# Fitting a two-helix minibinder to MinD

The surface in play is a mostly helical patch on the septum site-determining protein MinD from Roseburia, where greasy leucines and methionines lie among charged side chains and histidines. A 69-residue minibinder covers it with two helices. Every structure and outcome here comes from computation, and none has been tested in the lab.

The target sequence: MGDVFMVASGKGGVGKTTLCAMLGSQFARMDKTVVMLDTDFGLRNLDLYFHLENKIIYNLVDVLKGVCSYRQALLPLDSNRTFYIMPGSRNYDFSLPEDAFSCLIEKLKAQFDIVLIDTPAGITPIHQAMFPYVDQALVVVTMSQASLADALSFCHVLQKQGLPARLIFNQMGPDMAKRRNRSRLQEMARHAFHAEYLGSLPDMHKKCAMPSDFLIRGKEILPICRTILMPAKETE

The starting binder: MSDDDDDEDEEEQKKFIKEFTKLAAKYQGEVEDVIKEYKKKGDDNSKELEKPLRKIYRRLVQKFLKFFQ

Swaps are always in the binder, and every residue numbered above 69 belongs to MinD. Each round is compared with the reference, the best design so far, beginning with the starting binder.

## Round 1: Y57I/V61Y

What if helix 2 moves its tyrosine one turn along? Y57 rests on A149, L152 and S153, and V61 on Q145, L148 and A149.

The calculation disfavors the pair. I57 reaches Q145 and A149, while Y61 hydrogen-bonds to the M143 backbone. The binder shifts, losing the E12–R180 salt bridge and F16's packing, perhaps because tyrosine overfills the valine's space.

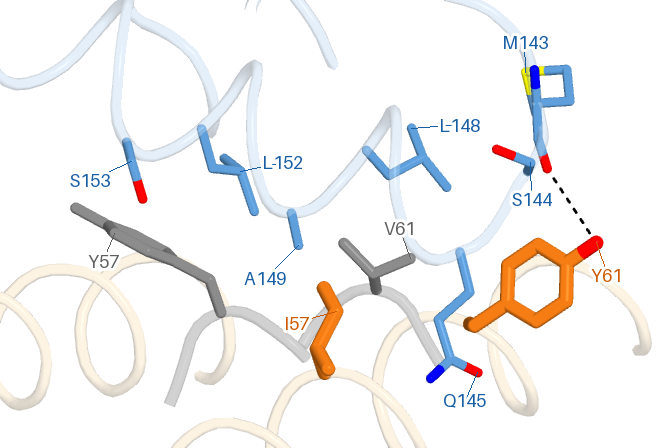
Y57I/V61Y near M143, Q145, A149 and L152, with old side chains gray, new ones orange and target residues blue. Each close-up shows one of several predicted models, with close polar atoms joined by dashes; only those that persist from model to model count as bonds in the text.

## Round 2: Q13L/Q28R

How does helix 1 respond to replacing two glutamines? Q13 skims R180, S183, R184 and E187, and Q28 hydrogen-bonds to H194.

The swaps are predicted to be very damaging. L13 meets S183, and R28 hydrogen-bonds to both Q159 and H194, while A24 leaves H191. These contacts don't explain so large a setback.

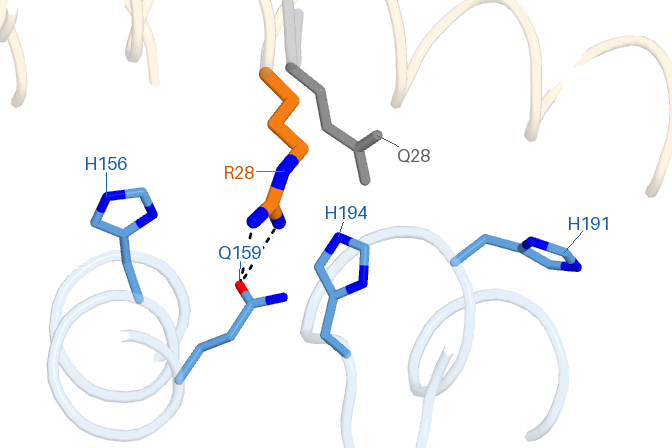
Q28R with target residues Q159, H191 and H194.

## Round 3: F16Y/F20Y

Is there room for hydroxyls on two helix 1 rings? F16 lies against R184 and E187, and F20 against E187, M188 and H191.

The calculation strongly disfavors them and cannot place the binder reliably. Burying a hydroxyl costs it its water partners, which may be the trouble at either site.

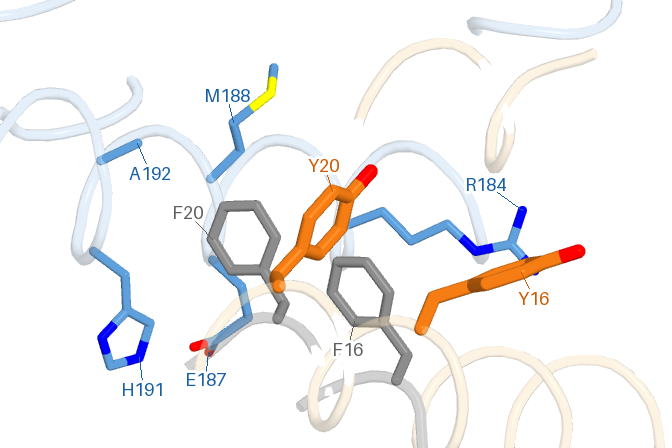
F16Y/F20Y with target residues R184, E187, M188 and H191.

## Round 4: F64Y/F67Y

What about the same chemistry on helix 2? F64 sits on M188 and A192, and F67's contact is a backbone hydrogen bond with R184.

This pair is predicted to be damaging, although both tyrosines keep those contacts. The nonpolar M188–A192 surface may suit a hydroxyl poorly, but Y67 could also contribute.

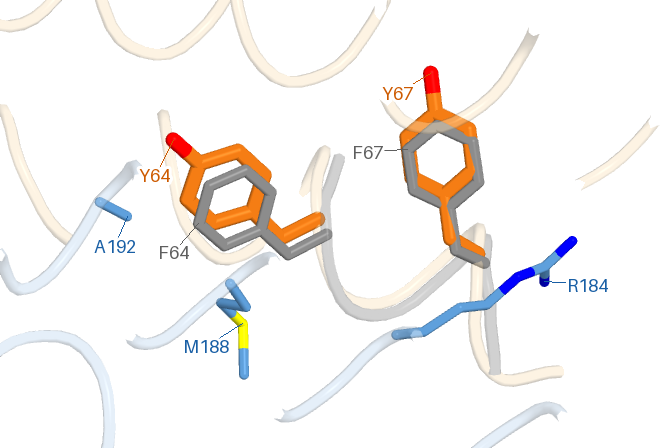
F64Y/F67Y with target residues R184, M188 and A192.

## Round 5: R58Q/F64H

Can glutamine and histidine serve here? R58 only brushes Q145 and A149, while F64 covers M188 and A192.

The calculation strongly disfavors the variant, and no dependable binding position emerges. A polar ring on that greasy spot is a plausible cause, though the swaps are not separated.

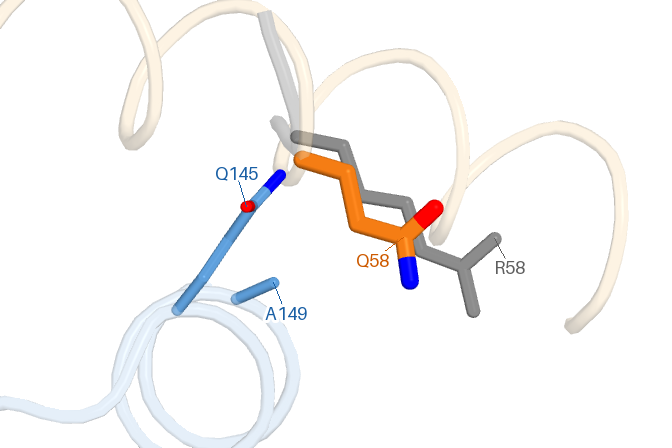
R58Q with target residues Q145 and A149.

## Round 6: Q28L/Y57W

What does extra hydrophobic surface do? Q28 supplies the hydrogen bond to H194, and Y57 spans A149, L152 and S153.

The prediction is severe damage, with the binder's placement left uncertain. Tryptophan may be too bulky here, though leucine also gives up a hydrogen bond.

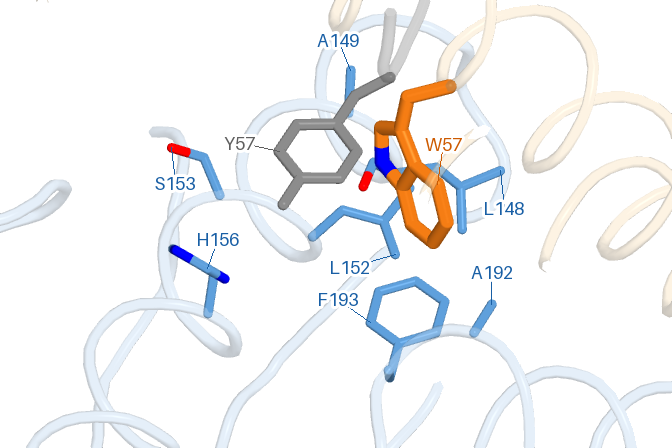
Y57W, laid onto the earlier design's pose, with target residues A149, L152, S153 and H156.

## Round 7: F20L/R54M

What happens when a ring and a charge give way to aliphatic chains? F20 contacts E187, M188 and H191, and R54 forms a salt bridge with D150.

The pair is predicted to be advantageous and becomes the reference. L20 keeps the ring's partners, and M54 settles against A149 and D150. A24 moves from H191 to A192, and L60 now meets L152. The smaller leucine may let the helices seat more closely, but either swap could be responsible.

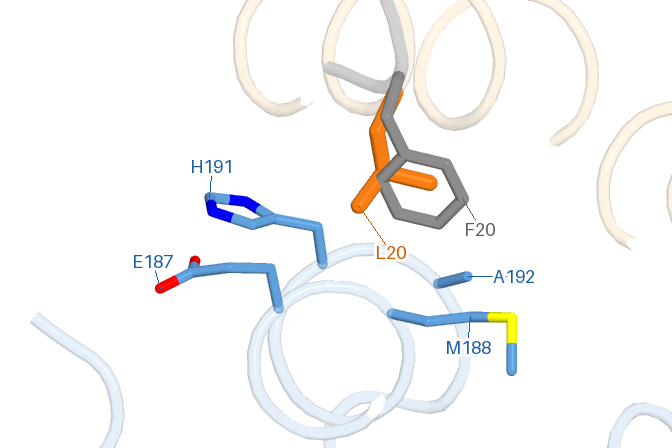
F20L with target residues E187, M188, H191 and A192.

## Round 8: L20Y/Q62R

How do two larger side chains fare? L20 nestles against E187, M188 and H191, while Q62 now hardly reaches Q145.

They are disfavored by the calculation, even though Y20 adds a hydrogen bond to the M188 backbone and R62 leans on Q145. Tyrosine at 20 has now appeared in two setbacks, suggesting a poor fit, although never as the only swap.

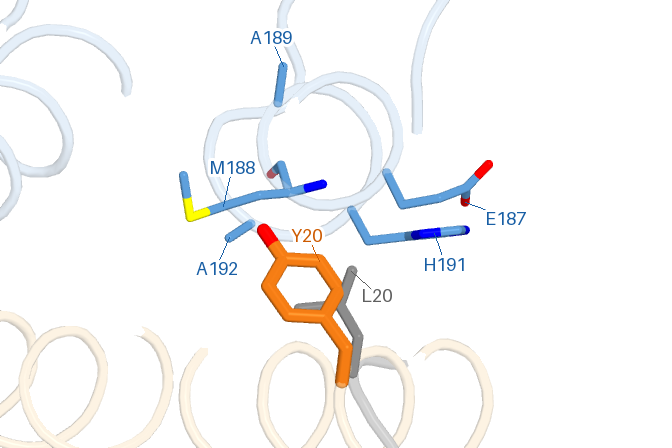
L20Y with target residues E187, M188 and H191.

## Round 9: Y57A/Q62K

Does position 57 need its ring? Y57 covers A149, L152 and S153, and Q62 grazes Q145.

The pair is predicted to be damaging. A57 retains only A149, and K62 rests on Q145. Y27 and V31 pick up L152 and H156, but probably cannot make up for the missing ring.

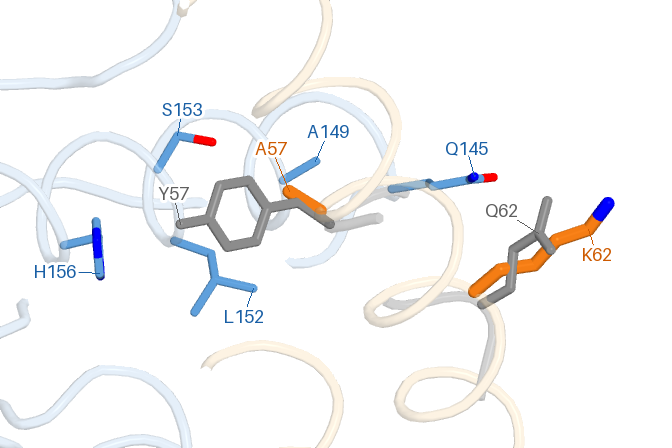
Y57A/Q62K with target residues Q145, A149, L152 and S153.

## Round 10: E12R/Q13N

What follows from reversing a charge and shortening its neighbor? E12 forms a salt bridge with R180, and Q13 lightly touches S183, R184 and E187.

The calculation disfavors the change. N13 hydrogen-bonds to S183, but R12 finds no lasting partner, plausibly because the target's R180 and R184 repel it.

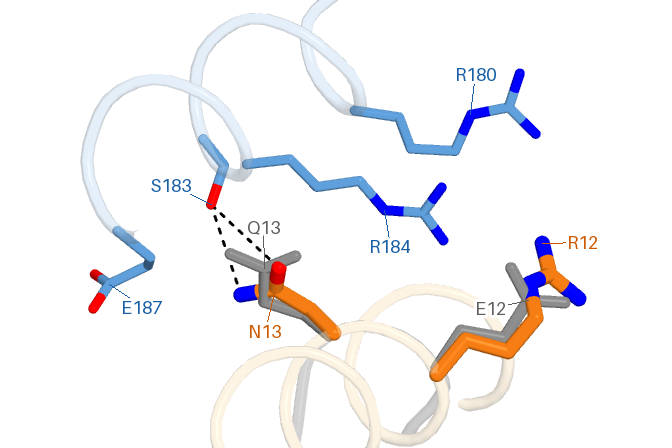
E12R/Q13N with target residues R180, S183 and R184.

## Round 11: R58E/L60R

Can helix 2 take a new charge pattern? R58 just reaches Q145 and A149, and L60 lies on L152.

The swaps are predicted to be highly damaging. E58 makes a backbone hydrogen bond with Q145, R60 stays on L152, and F68 loses N181. Pressing a charge against the target's leucine is a likely cost, though E58 may share the blame.

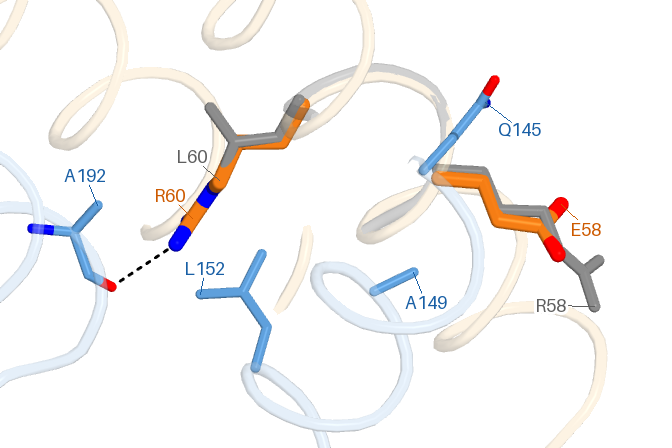
R58E/L60R with target residues Q145, A149 and L152.

## Round 12: Y57F/F64L

What comes of trimming two aromatic residues? Y57 lies across A149, L152 and S153, and F64 across M188 and A192.

The calculation favors the pair, making it the reference. F57 covers L152, S153 and H156, and L64 keeps M188 and A192. E12 adds a salt bridge to R184, while A24 leaves A192 and M54 leaves D150. Both sites may prefer leaner nonpolar side chains, though neither swap is tested alone.

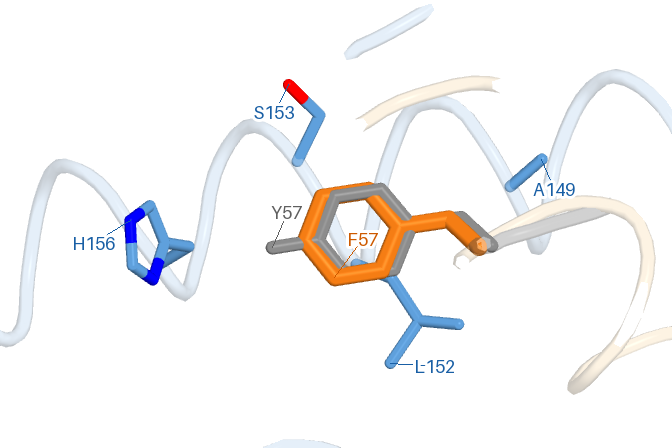
Y57F with target residues A149, L152, S153 and H156.

## Round 13: D7P/I17V

Does helix 1 notice a proline and a shorter side chain? D7 has no regular partner on MinD, and I17 touches E187.

The pair is predicted to be tolerated, about level with the reference, which stays. P7 remains off the interface and V17 still meets E187, which may explain the small effect despite loss of the E12–R184 bridge.

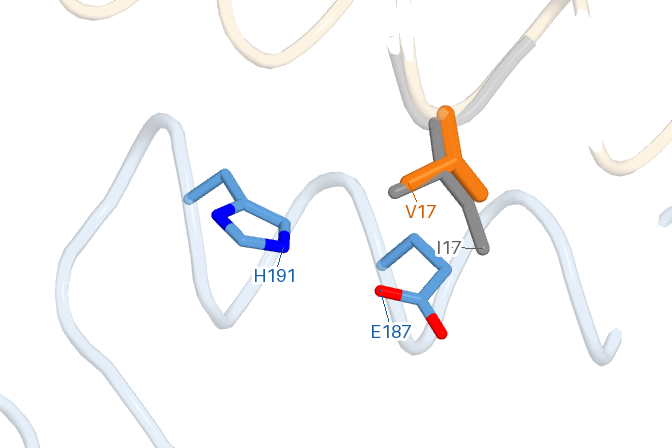
I17V with target residues E187 and H191.

## Round 14: E12Q/Q28T

How much do these polar contacts matter? E12 bridges to R180 and R184, while Q28 now only skims H194.

The calculation is essentially indifferent, and the reference stands. Q12 and T28 make only faint contact with the same partners. The salt bridges appear dispensable, so round 10 may reflect repulsion more than a lost bond.

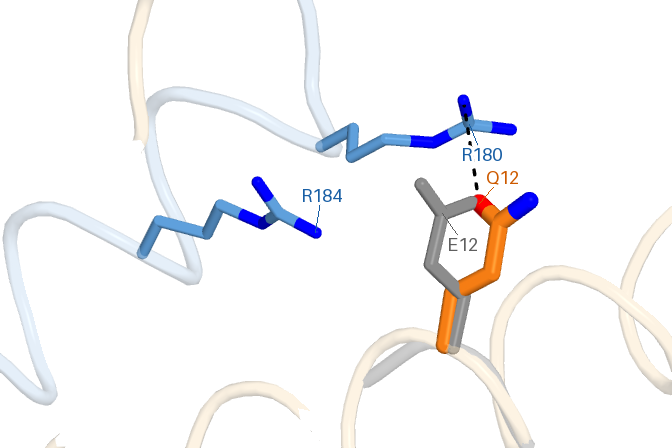
E12Q with target residues R180 and R184.

## Round 15: V31F/L65I

What do a new ring and a relocated branch do? V31 grazes H156, and L65 fits against M143, Q145 and L148.

The pair is disfavored by the calculation. F31 lies on H156, but I65 loses M143. Isoleucine branches nearer the backbone and may lack leucine's reach, though F31 could also be at fault.

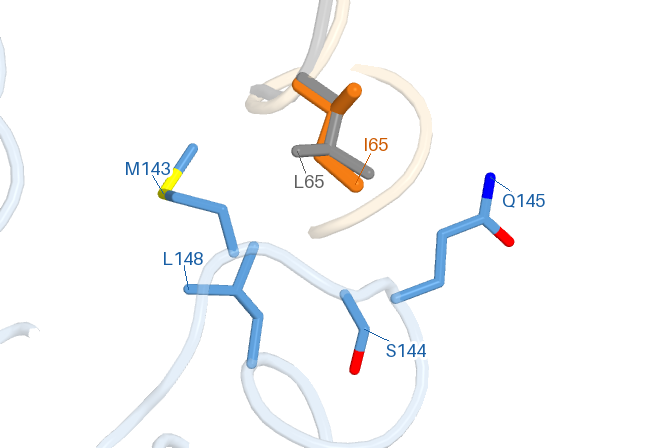
L65I with target residues M143, Q145 and L148.

## The resulting design

The best design comes from round 12 and carries F20L/R54M/Y57F/F64L. The calculation favors it far above the start and models its interface with confidence.

Its sequence: MSDDDDDEDEEEQKKFIKELTKLAAKYQGEVEDVIKEYKKKGDDNSKELEKPLMKIFRRLVQKLLKFFQ

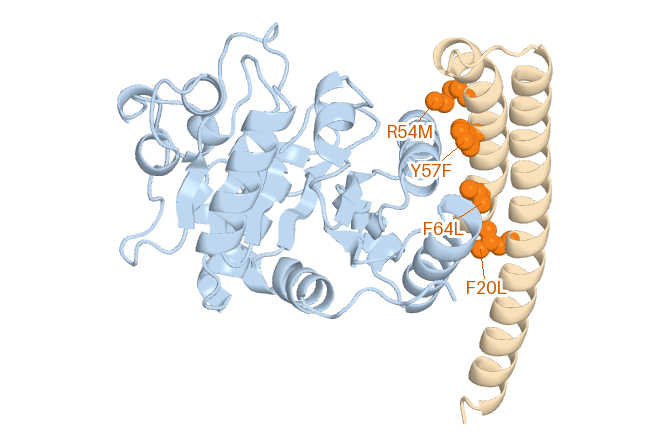
The final complex, with MinD pale blue, the binder pale orange and side chains that differ from the start as orange spheres.

## What MinD wants from a binder

The predictions favor a nonpolar face of carefully sized side chains. On helix 2, that means methionine at 54 beside A149, phenylalanine at 57 across L152, S153 and H156, leucine at 60 on L152, and a compact valine at 61. L64 covers M188 and A192, and L65 reaches M143. F68, never varied, sits among M143, M176, L185 and their neighbors.

On helix 1, the favored design has F16 against R184 and E187, and leucine at 20 against M188 and H191. The edges look more forgiving, accepting glutamate or glutamine at 12, valine at 17 and threonine at 28.

Because swaps came in pairs, the warnings are inferences. The predictions argue against polar rings at 20 and 64, alanine, isoleucine or tryptophan at 57, bulk at 61, and positive charge at 12 or 60. Around this patch, snug nonpolar packing seems to count for more than extra hydrogen bonds.